Researcher: The target is a small secreted protein from Lentzea, or possibly one domain of it, and the design is a 63-residue minibinder.

Target sequence: MARAVVAVLSSVLVASCTGGSPTSTTPTATEADVVAWLDQVCGAVAGTASGLSTEPSIDLSDPAKLKAGLSDWLSIQLAAAEKSAGELEPLENGPHPKAGELVGAAENGVGQIRTLLSDTKSKVDSAPDATAVITAFTEMMTKAAAVENTGADVRRKVDESGLAEAAKKAGKCRELDPSTSSQPTS

Starting binder: MFEKKILINMIPIIEEFIAVLRKMLEKLPDDDDGEEEKKKIKKLLDKLRPLLNKYINKIKKQQ

Computed backbone of the complex, before any changes:
């Protein structure tokens, strides 16, 4: 009479022990992986840059239309910058030792744009007259020069990280700065 | 990078803003309140014109 008082206990151990999900081995990043990641970074930034290509509605004869038109334009830009920030966050973990630092610089630049747009929209929405609306928007444009310095910092980090050649191969990086791609005399 | 794209897109906005501010100067009265408002607008124009020229010159240098 074979009473298998069954070592059910043993079978559980066997099922769980084999390093079977195995290859959590982190793969070595390839140039193709880095190019694809940079393409995503540039794509995330491009949403903010392309939004600025739309023109705001300006109507001198109707202060309410001027205010509403500028407020609506600012809302569109702010939403685009918020979307860019959300897309950049997961890219911090990209396949490069400097990914966090590079994406962090891009996030800081987008964050400065978000703050500038939000502050300007608040001033426009609370403005008592057309002159106050135009003053707020003009101050925004004067302050936008600070974004130029952030872009230079990102470019420097790309160069210092050895990523300039990979960025040239990333289609959305080329689309973002077509003047750079027109000088391939290297 | 996106700096050049921002500069190109900002130029027509700055030009339109200068035109708007000039039209406001033409409409303002010559009384004390109108003269105070004209001073504010002239200060804005003094900021915008150099900024416009700076952006135009940066784009020319990059070509």
């Amino acid at each position: 009479m074979a009473r298998a008082v069954v070592a059910v206990l043993s079978s559980v151990l066997v099922a769980s022990c084999t390093g079977g999900s195995p290859t959590s081995t982190t793969p070595t990043a390839t140039e193709a992986d880095v190019v694809a990641w940079l393409d995503q970074v540039c794509g995330a930034v491009a949403g903010t840059a392309s939004g600025l290509s739309t023109e705001p509605s300006i109507d001198l004869s109707d202060p309410a239309k001027l205010k509403a038109g500028l407020s609506d334009w600012l809302s569109i830009q702010l939403a685009a910058a918020e979307k860019s920030a959300g897309e950049l966050e997961p890219l911090e973990n990209g396949p490069h030792p400097k990914a966090g630092e590079l994406v962090g610089a891009a996030e800081n630049g987008v964050g400065q744009i978000r703050t500038l747009l939000s502050d300007t929209k608040s001033k426009v929405d609370s403005a008592p007259d057309a002159t106050a609306v135009i003053t707020a928007f003009t101050e925004m444009m004067t302050k936008a020069a600070a974004v130029e310095n952030t872009g230079a910092d990102v470019r420097r980090k790309v160069d210092e990280s050895g990523l300039a050649e990979a960025a040239k191969k990333a289609g959305k990086c080329r689309e973002l700065d077509p003047s750079t791609s027109s000088q391939p005399t290297s | 990078m996106f700096e050049k794209k921002i500069l190109i897109n900002m130029i027509p906005i700055i030009e339109e803003f200068i035109a708007v501010l000039r039209k406001m100067l033409e409409k303002l009265p010559d009384d004390d309140d109108g003269e105070e408002e004209k001073k504010k607008i002239k200060k804005l124009l003094d900021k915008l014109r150099p900024l416009l020229n700076k952006y135009i010159n940066k784009i020319k240098k990059q070509q």

Where does the binder sit?

Modeller: Its two helices lie against a mostly helical site. The first meets target L52, a loop carrying P56, I58 and L60, and a hydrophobic patch around I134, F137 and M141. The second follows the target from T131 to E148. All structures and outcomes here are computed by structure prediction, and none is confirmed by experiment.

Researcher: Each round is compared with the reference, the best design so far. What does I6T in the binder's first helix do?

Modeller: Predicted affinity increases, so this becomes the reference. Threonine keeps isoleucine's contact with target L52, but the pose shifts. Binder M1 and N9 gain backbone hydrogen bonds to target L176 and S53, respectively, while binder F17 loses target I58. The smaller side chain may let the helix settle differently.

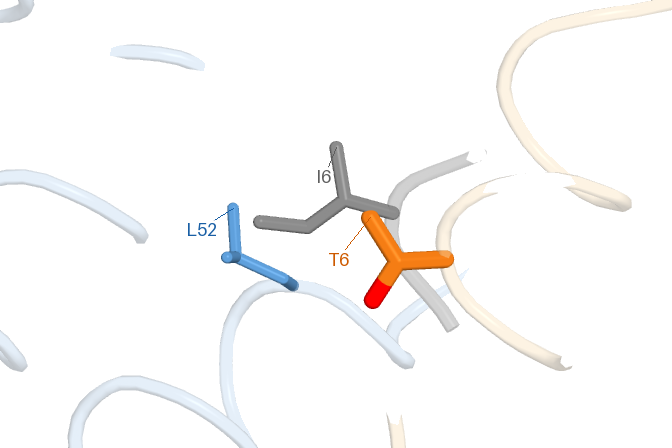
I6T beside target L52, with the old binder overlaid on the new pose, the old side chain gray, the new one orange and target residues blue. Throughout, dashed lines are the polar contacts of just the one model drawn; the discussion ignores those that don't recur across predictions.

Researcher: And Y55F, in the second helix?

Modeller: It is predicted to bind worse, and tyrosine stays. Phenylalanine still rests against target M141, but lacks the hydroxyl that hydrogen-bonds to that residue's backbone, which probably explains the loss. Binder M1 also loses its bond to target L176.

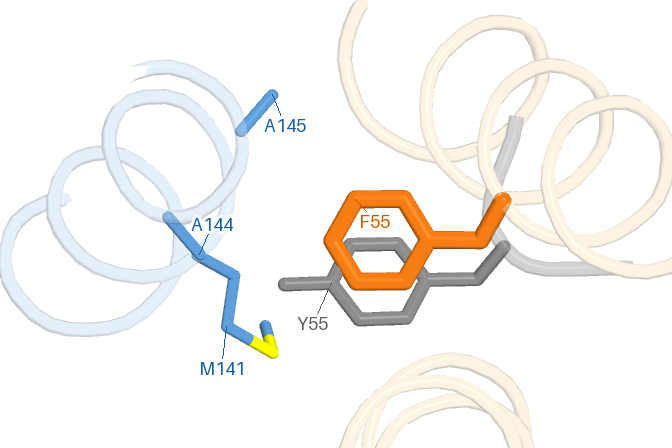
Y55F with target M141, A144 and A145.

Researcher: What happens with F17L in the first helix?

Modeller: Predicted binding is essentially unchanged, so the reference keeps phenylalanine. Its ring contacts target L70, I134, F137 and M141, whereas leucine reaches L66 and I134, and binder M24 picks up target A130. This hydrophobic patch apparently accepts an aliphatic side chain too.

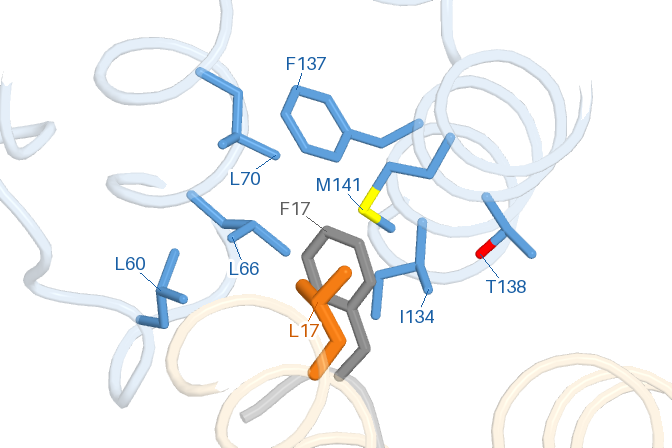
F17L among target L66, L70, I134, F137 and M141.

Researcher: How about K58E, toward the end of the second helix?

Modeller: Predicted affinity decreases sharply, and the swap is dropped. Lysine forms a salt bridge with target E148, while the glutamate variant cannot be placed reliably on the target. Turning an attraction into a repulsion between two acids is the likely cause.

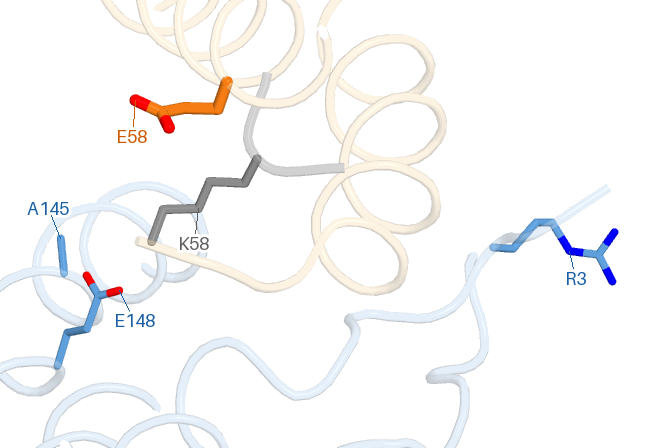
K58E near target A145 and E148.

Researcher: What does M1S do at the binder's N-terminus?

Modeller: It is superior by the score and is carried forward. Methionine has a backbone hydrogen bond with target L176 and leans on D177, whereas serine only grazes P178. Binder T6, however, gains a hydrogen bond to the backbone of target S53. Releasing the terminus may help the first helix seat itself.

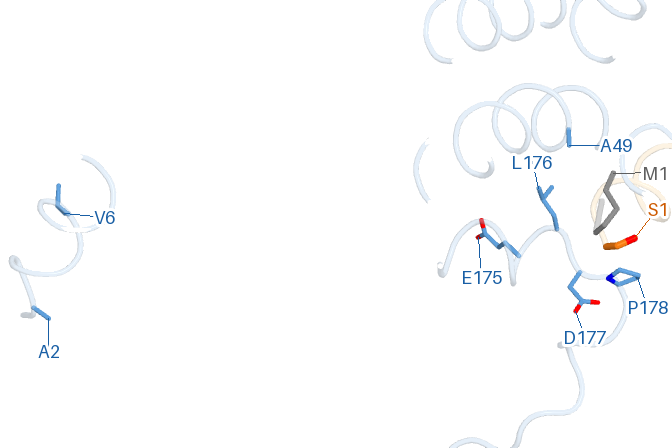
M1S near target L176, D177 and P178.

Researcher: And A19E, in the first helix?

Modeller: The swap is predicted to destabilize the complex, so alanine remains. Neither residue makes a lasting contact with the target. Binder V20 loses target S61 and binder K58 loses target A145, but the contacts don't reveal why.

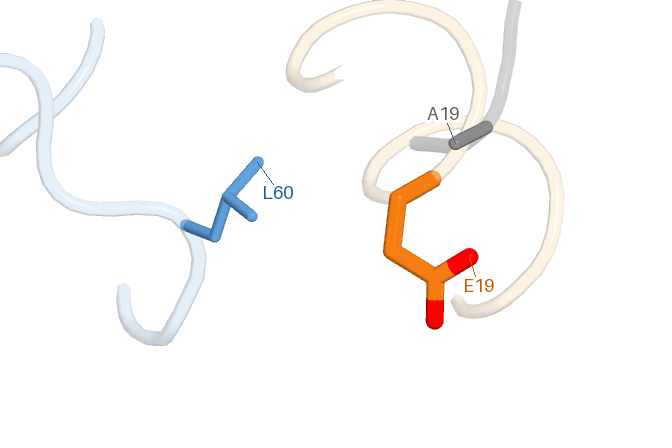
A19E with target L60.

Researcher: What about E3S, E16D and V20I together?

Modeller: Predicted binding is improved, and all three enter the reference. In the N-terminal loop, S3 brushes target A49 and S53, where glutamate had no consistent partner. D16 gives up glutamate's hydrogen bond to the target S61 backbone and lies against I58 and L60. Valine at 20 touches target S61 and P63, while the larger isoleucine reaches L60, P63 and I134. Binder F2 also moves onto target L52 and A144. Better hydrophobic packing is plausible, but no single swap can take the credit.

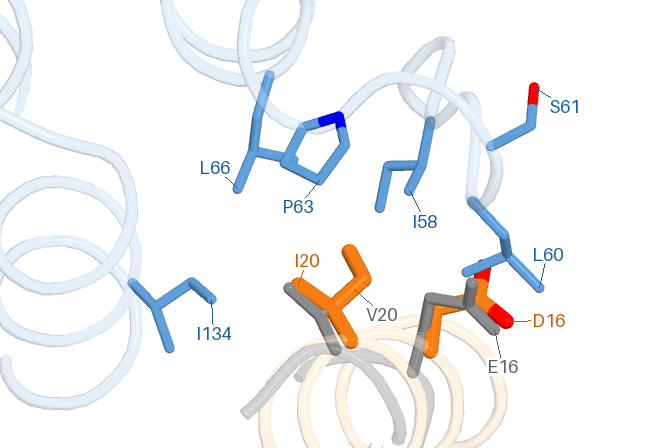
V20I and E16D with target I58, L60, S61, P63 and I134.

Researcher: Does M10F in the first helix change anything?

Modeller: Predicted affinity stays about level, and methionine is retained. Both side chains lie against target M141, so the ring seems to be tolerated without finding a new partner.

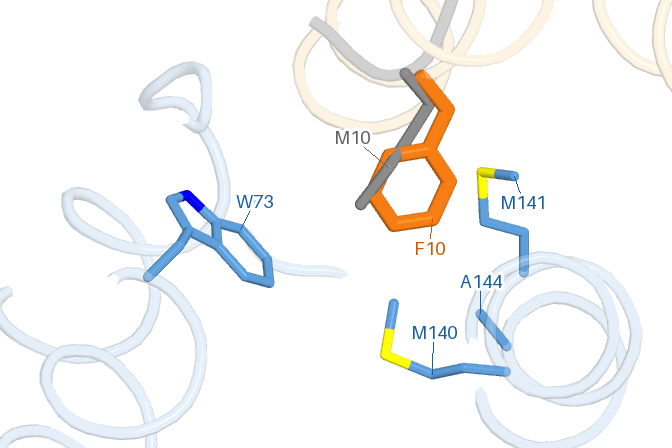
M10F with target W73, M140, M141 and A144.

Researcher: How do N9T, F17K and L48N fare as a set?

Modeller: The variant is predicted to bind far worse, and none is kept. In the reference, N9 hydrogen-bonds to the target S53 backbone, F17 fills the hydrophobic patch, and L48 in the second helix meets target T138. The variant has no trustworthy placement. Making two hydrophobic contacts polar could be responsible, though this round cannot separate the swaps.

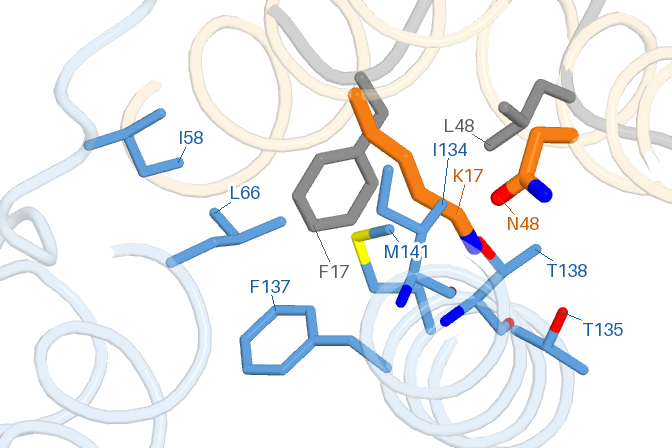
F17K and L48N overlaid on the earlier design's pose, near target I134, F137, T138 and M141.

Researcher: And K47E, in the second helix?

Modeller: Predicted binding hardly moves, and lysine stays. Neither side chain engages the target consistently. Unlike binder K58, this lysine has no salt bridge across the interface to lose, which may be why reversing its charge is tolerated.

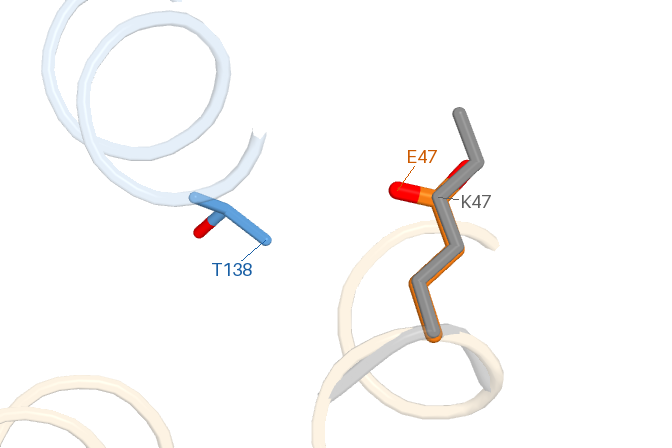
K47E with target T138.

Researcher: What comes of combining T6S, E37R and L51R?

Modeller: The set is greatly inferior by the score and is discarded. Binder T6 normally touches target L52 and hydrogen-bonds to A49 and S53. Binder E37 bonds to target T131, despite the like charge of nearby D129, and binder L51 covers target M141 and T142. The variant's position is too uncertain to read new contacts. Arginine may suit the surface around M141 poorly, but any of the three could contribute.

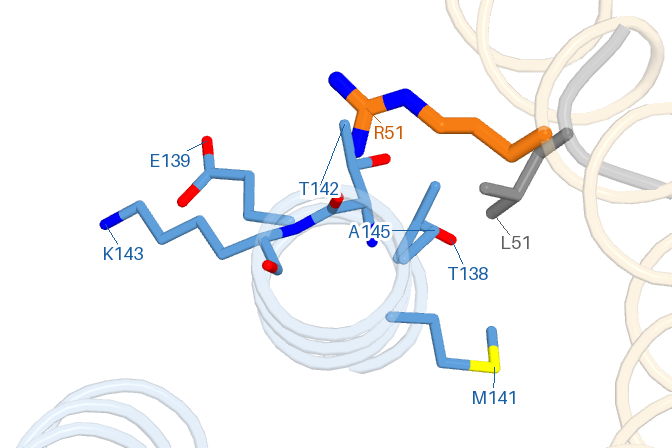
L51R overlaid on the earlier design's pose, near target T138, M141, T142 and A145.

Researcher: What does P12K do in the first helix?

Modeller: It is predicted to stabilize the complex and becomes the reference. Proline has no regular target partner, whereas lysine forms a salt bridge with target E55. Binder N9 also shifts its hydrogen bonding from the target S53 backbone to those of L52 and T54. The charge pair probably helps, and so may removing a proline, which interrupts a helix's backbone hydrogen bonds.

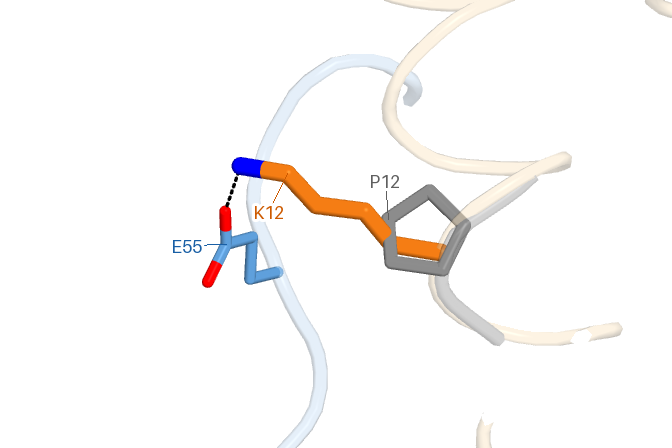
P12K with target E55.

Researcher: And Y55S in the second helix?

Modeller: Predicted binding is reduced, so tyrosine stays again. It lies against target M141 and A145 and bonds to the M141 backbone, while serine keeps none of this. Binder L51 also loses target T142. Taken with Y55F, this suggests the position needs both a hydroxyl and the ring that holds it within reach.

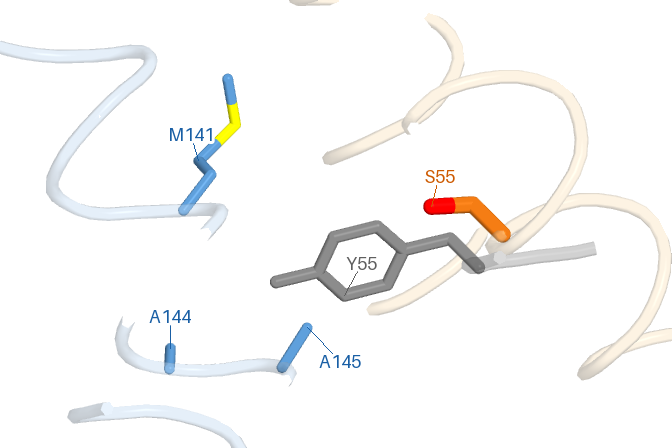
Y55S with target M141, A144 and A145.

Researcher: What about F17K alone?

Modeller: Predicted affinity decreases steeply, and phenylalanine is kept. The ring nestles among target L66, L70, I134, F137 and M141, but with lysine no dependable binding arrangement emerges. Since leucine is tolerated, the likely problem is burying a charge. This swap could by itself account for the earlier loss with N9T and L48N, so their own effects remain unknown.

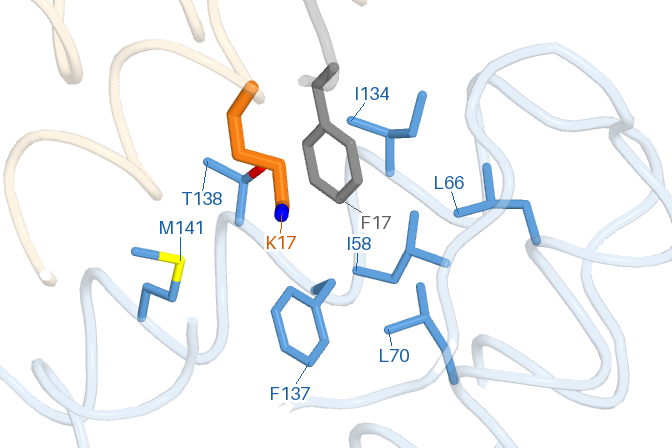
F17K among target L66, L70, I134, F137 and M141.

Researcher: How does the combination of F2Y, K12M and L44M compare?

Modeller: It is inferior by the score, and the reference stands. Tyrosine at 2 adds a hydrogen bond to the target A144 backbone but loses phenylalanine's contact with L52. Methionine at 12 only skims target E55, without the salt bridge. Methionine at 44, in the second helix, keeps target I134 and T135 but loses T138. Any of these losses might outweigh the new bond.

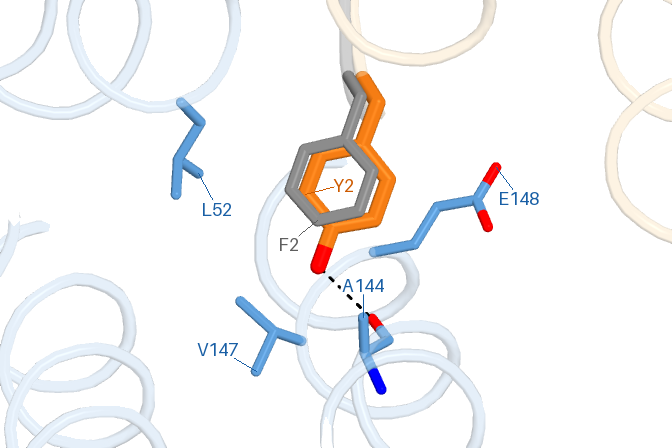
F2Y with target L52, A144, V147 and E148.

Researcher: And K12R?

Modeller: Predicted binding is much the same, so lysine remains. Arginine forms the same salt bridge with target E55, suggesting that either positive side chain will serve.

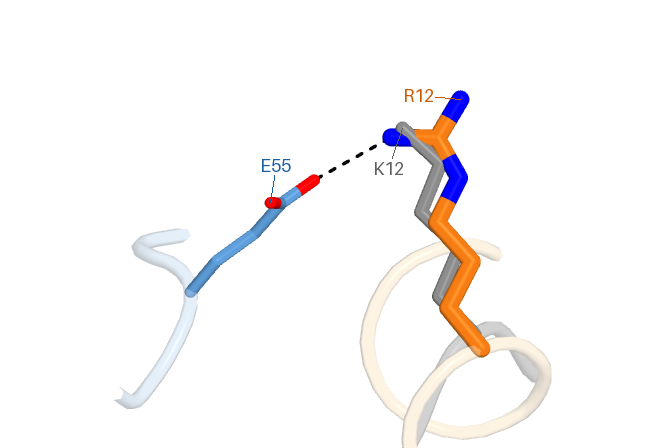
K12R with target E55.

Researcher: Which design comes out best overall?

Modeller: The one carrying M1S, E3S, I6T, P12K, E16D and V20I. It is predicted to bind far better than the starting design, and its modelled interface is confident.

Final binder: SFSKKTLINMIKIIEDFIAILRKMLEKLPDDDDGEEEKKKIKKLLDKLRPLLNKYINKIKKQQ

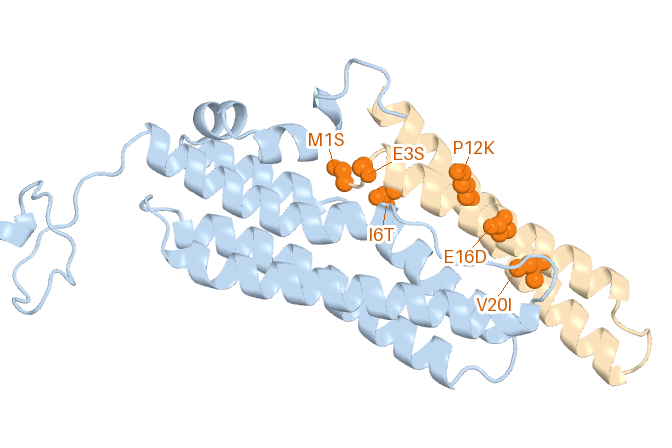
The final complex, with the target pale blue, the binder pale orange and side chains that differ from the start as orange spheres.

Researcher: So what does this target want from a binder?

Modeller: The predictions favor a hydrophobic center with specific polar contacts around it. Binder position 17 needs a nonpolar side chain, phenylalanine or leucine, for the patch around target I134. Position 10 accepts methionine or phenylalanine against target M141. Binder I13, I20, L44, L48 and L51 extend that packing, though none is tested alone.

Around the center, the predictions favor lysine at 58 opposite target E148, lysine or arginine at 12 opposite target E55, and tyrosine at 55 to reach the target M141 backbone. They prefer threonine over isoleucine at 6, beside target L52 and S53, and serine over methionine at 1. They argue against lysine at 17, glutamate at 58, and removing either the hydroxyl or the ring of binder Y55. Positions without target contacts still need care, since glutamate leaves predicted binding unchanged at 47 but reduces it at 19.